The target is the addiction module toxin RelE.

Target sequence: MRVIAKKTLRQFWERFPDAEDALKSWHAETEAAAWQTPAEVKAQFHSASIVKDSRVVFNICGNKYRLVVKISYKNGIVLIRFVGTHKEYDAVDVEVV

Starting nanobody (VHH), numbered sequentially along the chain: QVQLQESGGGLVQAGGSLRLSCAASGSISNFEFMGWYRQAPGKEREFVAAILADGDTDYRDSVKGRFTISRDNAKNTVYLQMNSLKPEDTAVYYCAAATDKDDELKFYWGQGTQVTVSS

Predicted complex (target, then binder):
């Protein structure tokens, strides 16, 4: 998959350094992946939540951080929509972010 | 309806340069990203480069350092500067734009422009 944009992850871990290794690992696994369905995402990331057909919520550093993406399975794209603390995520409407 | 039109393709010798242009029918700041894909004969279409609404860029590893994506919002146009071209870069190059609409990432495609790199 092609992750867009890597800068968003870097800007976040510059604010929250304990997220750096987990986000780099997530990025490397996602770039290497060839997901064609939400079920394949869930099989690789068991704690991920599928929100509608194209949105996925990942847990980063356990429950500490949330990463929300939109996925185009046809085009092999993972677009980062939100990364933040659990508290910030609770204030977000994940279906529209 | 979004329309994308590529130009600037052609025949070039290895080591040469080309600049591709993609003109959009709407404001390019309205897209989540714009970018370039390419497809060589008998191969799947592959990602080349993207520029996001915030100006951040992303590149396929094999073109990084050789290709540069940029935009001109006043001309509603995205460019791909291709330097140090190799025969392996020979493909039809497609402009792509993506919007966040409903529950999906919507892609729009140009018709393509041929790039041929001779050895």
């Amino acid at each position: 998959m092609r992750v867009i944009a890597k800068k968003t992850l870097r800007q976040f871990w510059e604010r929250f350094p304990d997220a750096e290794d987990a986000l780099k690992s997530w990025h490397a696994e996602t770039e290497a992946a060839a997901w064609q369905t939400p079920a394949e995402v869930k099989a690789q990331f068991h704690s991920a939540s599928i929100v509608k057909d194209s949105r996925v919520v990942f847990n980063i550093c356990g429950n500490k951080y949330r990463l929300v993406v939109k996925i185009s399975y046809k085009n092999g794209i993972v677009l980062i929509r939100f990364v933040g603390t659990h508290k910030e995520y609770d204030a977000v409407d994940v279906e529209v972010v | 309806q979004v329309q994308l039109q590529e130009s600037g393709g052609g025949l070039v010798q290895a080591g040469g340069s080309l600049r591709l242009s993609c003109a959009a029918s709407g404001s390019i700041s309205n897209f989540e990203f714009m970018g370039w894909y390419r497809q060589a004969p008998g191969k799947e279409r592959e990602f080349v480069a993207a520029i996001l609404a915030d100006g951040d860029t992303d590149y396929r590893d094999s073109v990084k350092g050789r290709f540069t994506i940029s935009r001109d919002n006043a001309k509603n146009t995205v460019y791909l500067q291709m330097n140090s071209l190799k025969p392996e870069d020979t493909a039809v190059y497609y402009c792509a734009a993506a919007t966040d609409k409903d529950d999906e990432l919507k892609f729009y495609w140009g018709q393509g422009t041929q790039v041929t790199v001779s050895s």

All structures and binding outcomes described here are computed rather than measured.

## Round 1: positions 33 and 52

The nanobody mutations Phe33→Arg + Leu52→Ile alter two residues that rest on RelE Ile4, with Phe33 also reaching RelE Ile77. The variant is predicted to bind far worse, so the starting design remains the baseline. No reliable pose emerges, but a charged arginine probably suits this hydrophobic surface poorly.

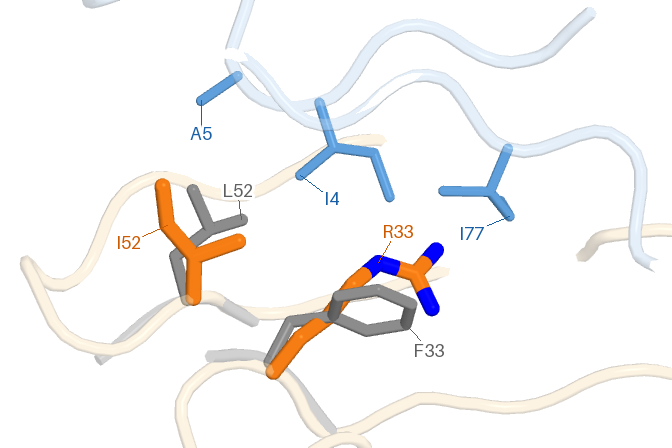
Phe33→Arg + Leu52→Ile overlaid on the baseline pose near RelE Ile4 and Ile77, with old side chains gray, new ones orange and target residues blue. Only one of the repeated predictions is pictured each time, with dashes for its possible hydrogen bonds; the text follows the consensus of the predictions, so the two can differ.

## Round 2: positions 32, 56 and 107

The mutations are Glu32→Phe + Asp56→Glu + Phe107→Thr. Glu32 touches RelE Leu79 and forms a salt bridge with its Arg81, Asp56 grazes RelE Ala5 and Lys7, and Phe107 covers RelE Ser72, Asn75 and Ile77. The modelled interaction gets weaker, and the baseline stays. The variant's placement is uncertain; lost charge pairing or lost aromatic packing could be responsible.

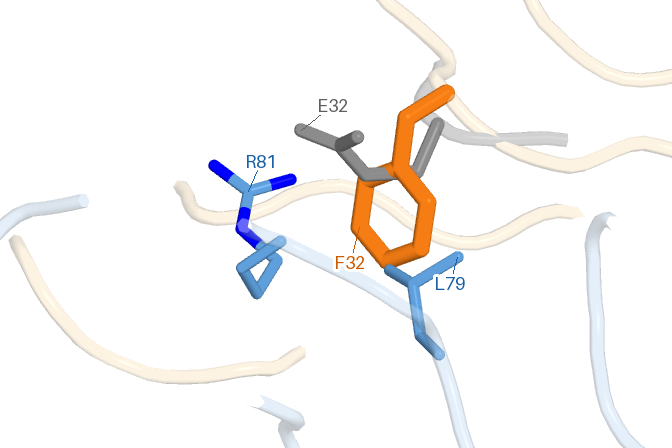
Glu32→Phe overlaid near RelE Leu79 and Arg81.

## Round 3: positions 58, 103 and 105

Asp58→Glu + Asp103→Thr + Leu105→Gln changes the salt-bridge partners of RelE Arg2 and Lys52, respectively, and a leucine lying against RelE Ser72 and Leu79. The set is far inferior by the score and is dropped. Its contacts cannot be assigned, though removing both a charge and a hydrophobic side chain is plausibly costly.

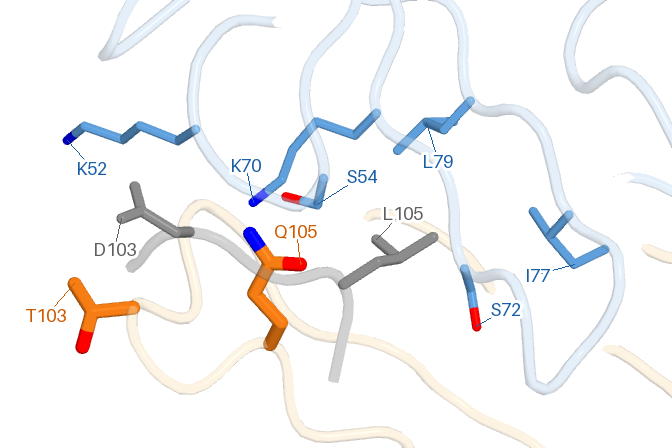
Asp103→Thr + Leu105→Gln overlaid near RelE Lys52, Ser72 and Leu79.

## Round 4: positions 33, 100 and 104

Next comes Phe33→Leu + Asp100→Glu + Glu104→Arg. Phe33 rests on RelE Ile4 and Ile77, Asp100 pairs with RelE Arg55, Lys70 and Arg81, and Glu104 skims RelE Ser54 and Lys70. The combination is predicted to be advantageous and becomes the baseline.

Glu100 keeps the bridges to Arg55 and Lys70, while Leu33 and Arg104 make only light contact. Binder Glu32 gains a bridge to Lys70 but leaves RelE Leu79, and binder Asp103 shifts its packing from RelE Lys52 to Asp53. Better-arranged charges may explain the gain, although no single mutation can be credited.

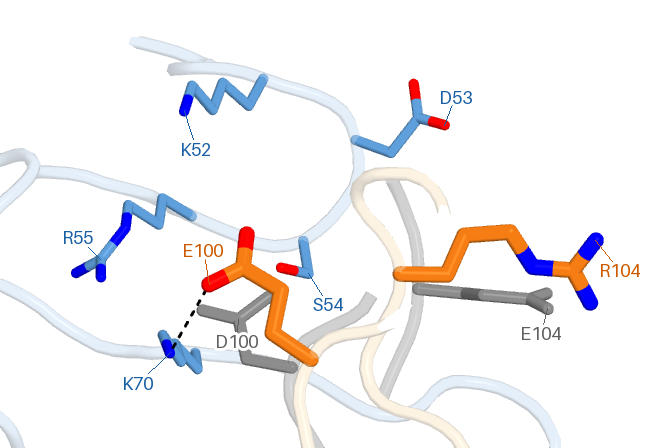
Asp100→Glu + Glu104→Arg near RelE Asp53, Arg55 and Lys70, with the old binder overlaid on the new pose.

## Round 5: positions 103, 104 and 107

Asp103→His + Arg104→Tyr + Phe107→Thr falls within CDR3, the third binding loop. Asp103 leans on RelE Asp53, Arg104 brushes RelE Asp53 and Ser54, and Phe107 covers the patch around RelE Ile77. Predicted binding is much worse, and the baseline holds. Without a dependable structure the cause is unclear, though Thr107 recurs from round 2.

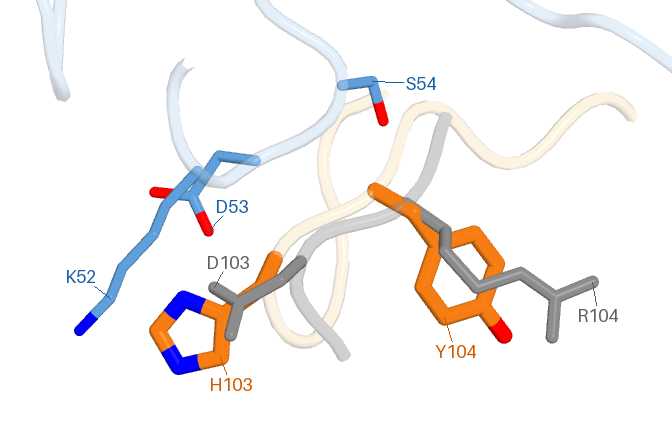
Asp103→His + Arg104→Tyr beside RelE Lys52, Asp53 and Ser54.

## Round 6: positions 104 and 107

Arg104→Lys + Phe107→Ser exchanges the basic residue near RelE Asp53 and removes the ring contacting RelE Ser72, Asn75 and Ile77. The pair is inferior by the score and is not kept.

Lys104 forms a salt bridge with Asp53, and Ser107 hydrogen-bonds to Ser72 and touches RelE Lys74. Among other shifts, binder Leu105 loses its packing on RelE Leu79. The new polar contacts apparently fail to repay the lost hydrophobic burial.

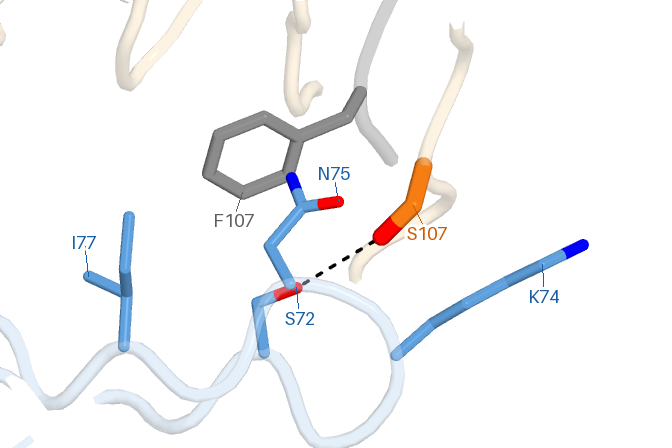
Phe107→Ser beside RelE Ser72, Lys74, Asn75 and Ile77.

## Round 7: positions 58, 100 and 104

Asp58→Tyr + Glu100→Tyr + Arg104→His replaces the acid paired with RelE Arg2, the acid paired with RelE Arg55 and Lys70, and the arginine near RelE Asp53. The set is predicted to be severely damaging and is discarded. No convincing complex results, perhaps because neutral rings cannot balance the target's positive charges.

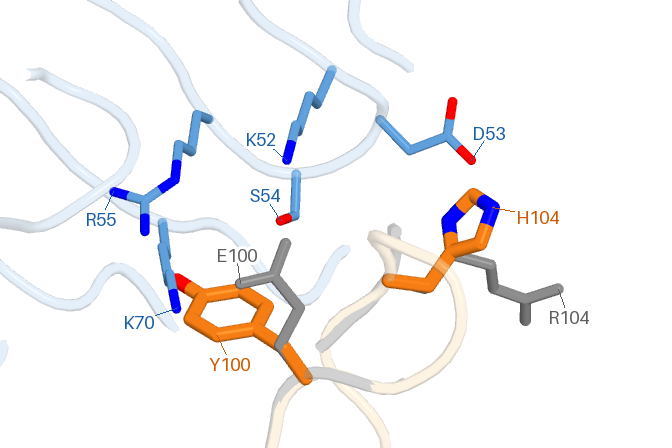
Glu100→Tyr + Arg104→His overlaid near RelE Asp53, Arg55 and Lys70.

## Round 8: positions 33, 104 and 107

Leu33→Pro + Arg104→Tyr + Phe107→Ser affects light contacts near RelE Ile4 and Asp53, respectively, and the ring on RelE Ile77. The modelled interaction gets far weaker, leaving the baseline unchanged. The binding mode is unresolved, but proline may distort CDR1 and compound the loss of the ring.

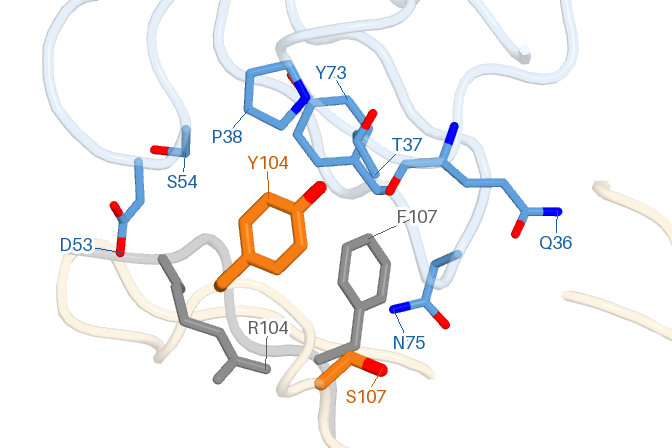
Arg104→Tyr + Phe107→Ser overlaid near RelE Asp53, Ser54 and Asn75.

## Round 9: positions 32, 58 and 100

Glu32→Tyr + Asp58→Val + Glu100→Gln neutralizes three acids. Glu32 pairs with RelE Lys70 and Arg81, Asp58 with RelE Arg2, and Glu100 with RelE Arg55 and Lys70. By the score the variant is far inferior, and it is dropped. It cannot be placed reliably, consistent with a need for negative charge opposite this basic surface.

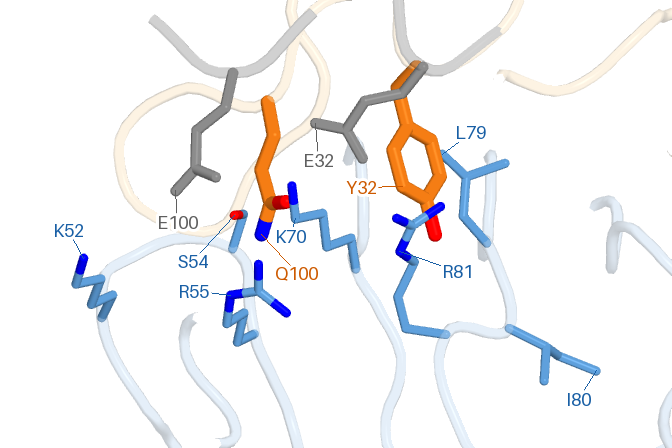
Glu32→Tyr + Glu100→Gln overlaid near RelE Arg55, Lys70 and Arg81.

## Round 10: positions 32, 59 and 100

Glu32→Ser + Tyr59→Trp + Glu100→Asp alters both acids around RelE Lys70, plus a tyrosine whose backbone hydrogen-bonds to RelE Arg2. The variant is predicted to bind worse, and the baseline stands.

Ser32 and Trp59 hardly reach the target. Asp100 touches Lys70 but now bridges only to RelE Arg81. Binder Asp58 also loses its bridge to Arg2, which lies close to binder Arg60. Lost ion pairs and this like-charge approach probably both contribute.

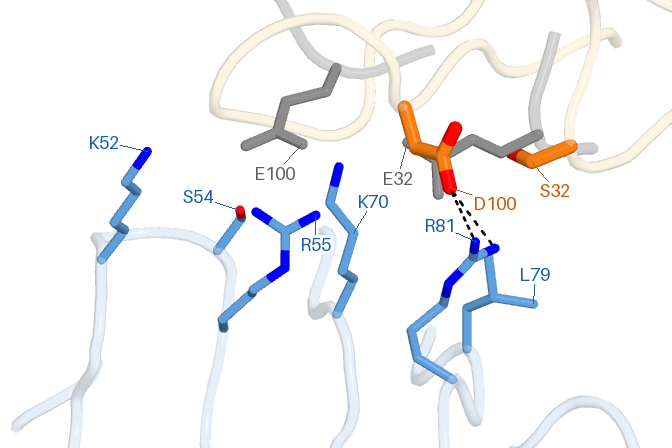
Glu32→Ser + Glu100→Asp beside RelE Arg55, Lys70 and Arg81.

## Round 11: positions 58 and 104

Asp58→Trp + Arg104→Tyr puts aromatics in place of the partner of RelE Arg2 and the arginine grazing RelE Asp53 and Ser54. The pair is predicted to be highly damaging and is set aside. The geometry is uncertain, so crowding at either site is only a possible explanation.

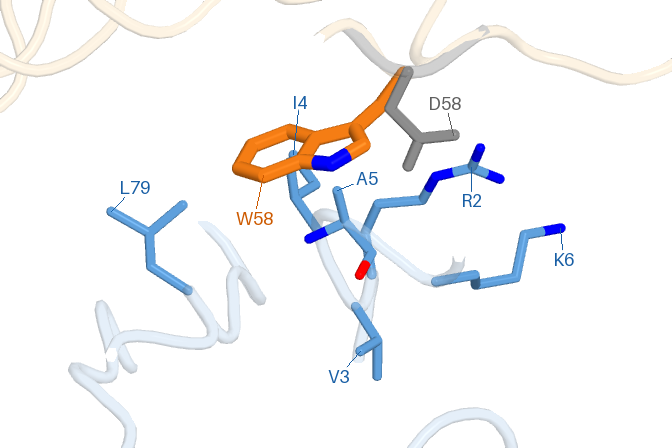
Asp58→Trp overlaid near RelE Arg2 and Ile4.

## Round 12: positions 33 and 100

In Leu33→Tyr + Glu100→Met, the outgoing leucine lightly touches RelE Ile4 and Leu79, and the glutamate pairs with RelE Arg55 and Lys70. The modelled interaction weakens sharply, and neither mutation is kept. There is no trustworthy pose, but methionine's inability to form salt bridges is a likely factor.

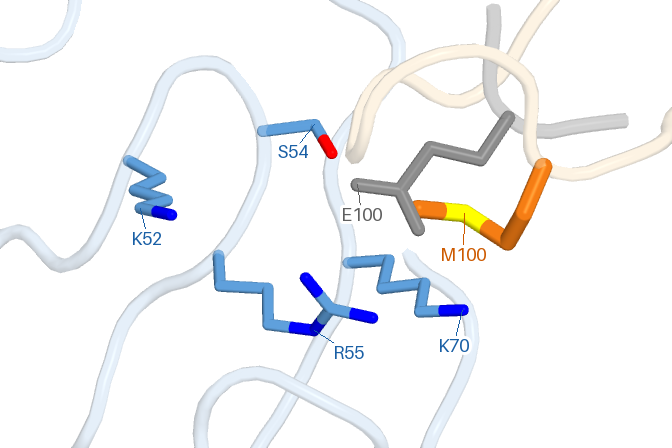
Glu100→Met beside RelE Arg55 and Lys70.

## Round 13: positions 58 and 103

Asp58→Ser + Asp103→Tyr removes one acid bridged to RelE Arg2 and another lying against RelE Asp53. The variant is superior by the score and becomes the baseline.

Ser58 packs against RelE Ile4. Tyr103 rests on RelE Lys52 and makes a backbone hydrogen bond to RelE Ser54, while binder Arg104 gains a salt bridge with Asp53. Removing a negative charge beside Asp53 may relieve repulsion and favor this pairing. The bridge to Arg2 appears dispensable here.

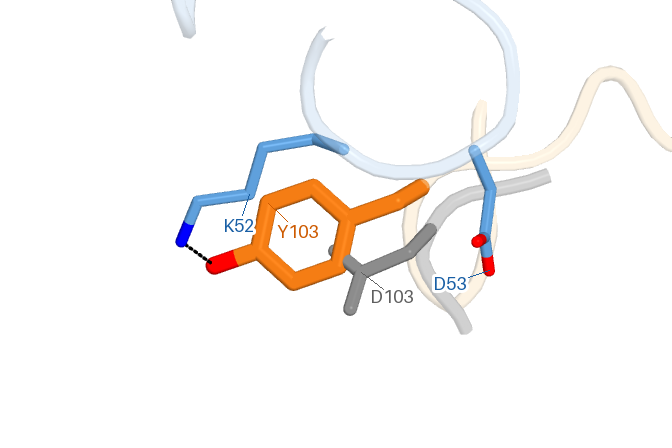
Asp103→Tyr beside RelE Lys52 and Asp53.

## Round 14: positions 100 and 104

Glu100→Asp + Arg104→Met shortens the acid paired with RelE Arg55 and Lys70 and neutralizes the partner of RelE Asp53. Predicted binding is worse, so the baseline is retained. Asp100 preserves its bridges, whereas Met104 merely brushes RelE Ser54, making the lost Asp53 pairing the likelier cause.

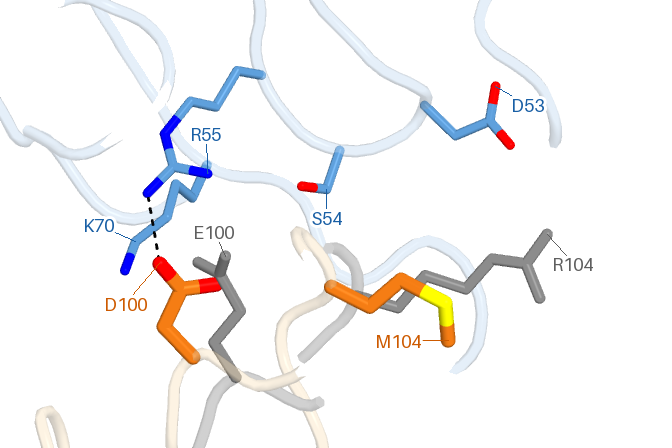
Glu100→Asp + Arg104→Met beside RelE Asp53, Arg55 and Lys70.

## Round 15: positions 32, 56 and 103

The mutations are Glu32→Asp + Asp56→Ser + Tyr103→Gly. In this baseline Glu32 pairs with RelE Lys70 and Arg81, Asp56 pairs with RelE Lys7, and Tyr103 lies on RelE Lys52. The set is predicted to be damaging and is dropped.

Asp32 keeps its bridges, Ser56 loses Lys7, and Gly103 offers only a backbone hydrogen bond with RelE Ser54. Lost tyrosine packing and a more flexible loop may account for the decline.

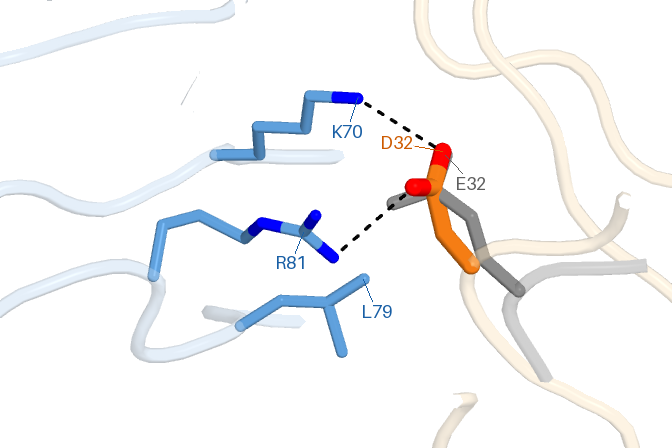
Glu32→Asp beside RelE Lys70, Leu79 and Arg81.

## Round 16: positions 28, 52 and 56

Ile28→Thr + Leu52→Met + Asp56→Gly changes an isoleucine with no persistent target contact, a leucine on RelE Ile4 and the partner of RelE Lys7. The modelled interaction gets stronger, and all three mutations enter the baseline.

Met52 spans RelE Ile4 and Leu79, and binder Leu33 now packs against both. Thr28 remains uninvolved, and Gly56 gives up the Lys7 bridge. Fuller coverage of the hydrophobic strand surface plausibly outweighs that loss, though the mutations are not tested separately.

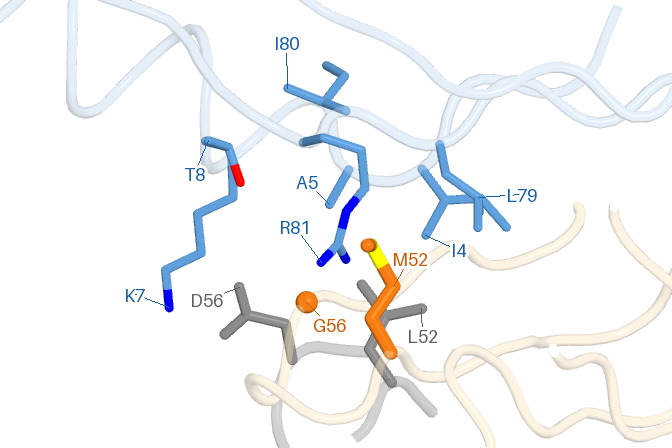
Leu52→Met + Asp56→Gly beside RelE Ile4, Lys7 and Leu79.

## Round 17: positions 32, 100 and 104

Glu32→Tyr + Glu100→Gln + Arg104→Tyr replaces the acids facing RelE Arg55, Lys70 and Arg81, and the base facing RelE Asp53. The variant is predicted to bind far worse and is discarded. As in round 9, no clear pose is found, probably reflecting lost charge complementarity.

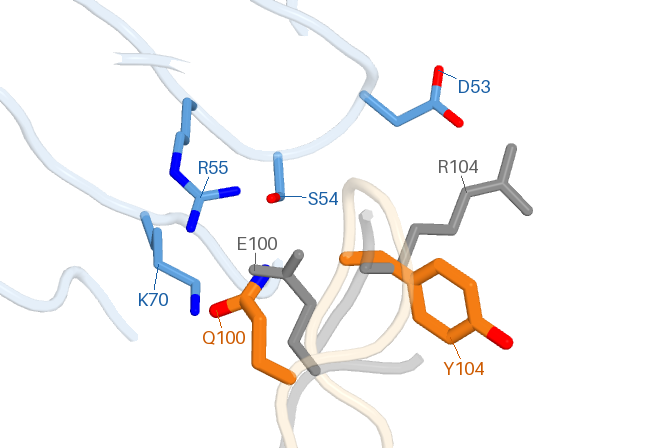
Glu100→Gln + Arg104→Tyr overlaid near RelE Asp53, Arg55 and Lys70.

## Round 18: positions 50 and 59

Ala50→Gly + Tyr59→Asn trims an alanine that skims RelE Ile4 and a tyrosine bonded through its backbone to RelE Arg2. The pair is predicted to be tolerated, with essentially no change, and the baseline stays. Gly50 still skims Ile4, and Asn59 keeps the hydrogen bond, presumably because a main-chain contact does not require the ring.

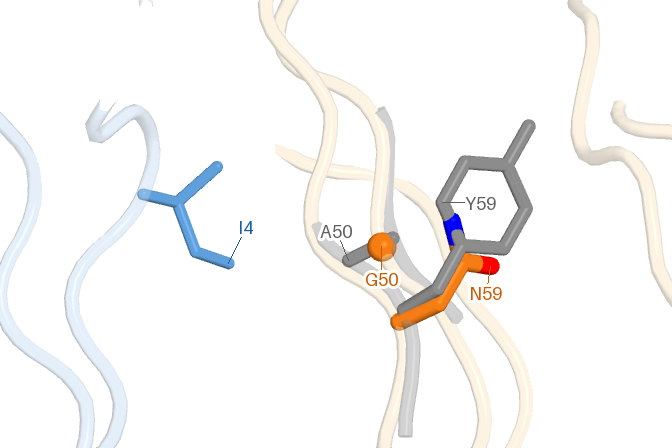
Ala50→Gly + Tyr59→Asn beside RelE Ile4.

## Round 19: positions 32, 33 and 50

Glu32→Tyr + Leu33→Phe + Ala50→Met enlarges the partner of RelE Lys70 and Arg81, the leucine on RelE Ile4 and Leu79, and the alanine near Ile4. The result is far inferior by the score and is not adopted. Its contacts are undetermined; lost salt bridges and crowding are both plausible causes.

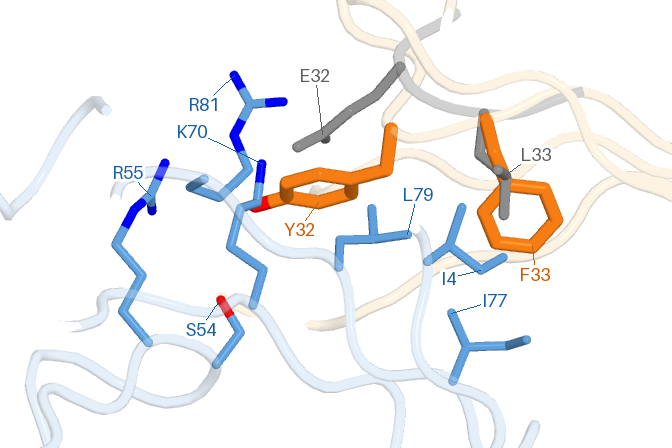
Glu32→Tyr + Leu33→Phe overlaid near RelE Ile4, Lys70, Leu79 and Arg81.

## Final design

The best design is the round 16 baseline, which is predicted to bind far better than the start. It carries Ile28→Thr + Phe33→Leu + Leu52→Met + Asp56→Gly + Asp58→Ser + Asp100→Glu + Asp103→Tyr + Glu104→Arg, and its interface is modelled with confidence.

Final sequence: QVQLQESGGGLVQAGGSLRLSCAASGSTSNFELMGWYRQAPGKEREFVAAIMADGGTSYRDSVKGRFTISRDNAKNTVYLQMNSLKPEDTAVYYCAAATEKDYRLKFYWGQGTQVTVSS

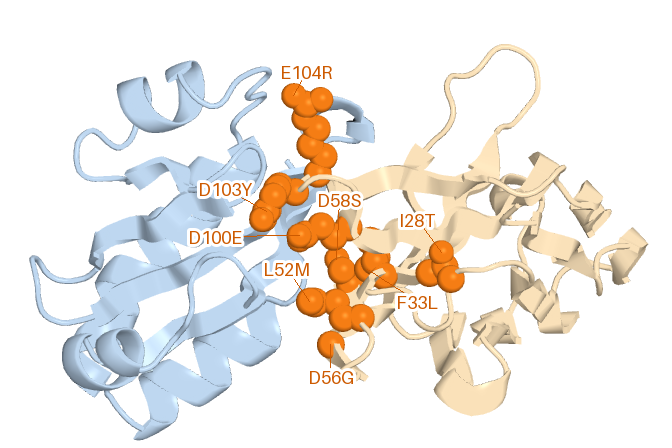
The final complex, with RelE pale blue, the nanobody pale orange and side chains that differ from the start as orange spheres.

## What RelE wants from a binder

The predictions favor acids at binder positions 32 and 100, both glutamate in the best design, facing RelE Arg55, Lys70 and Arg81. They also favor arginine at 104 opposite RelE Asp53 and tyrosine at 103 against RelE Lys52. Backbone hydrogen bonds link positions 59 and 103 to RelE Arg2 and Ser54, respectively.

Over RelE Ile4 and Leu79, the favored cover is largely hydrophobic: binder Leu33, Met52, Leu105 and framework Phe47, with a small serine at 58. Binder Phe107 extends this packing to RelE Ser72, Asn75 and Ile77.

Because mutations always come in groups, these individual preferences remain inferences. Within that limit, the predictions argue against neutralizing binder position 32 or 100, placing aromatics at 58 or 104, and exchanging Phe107 for a small polar residue.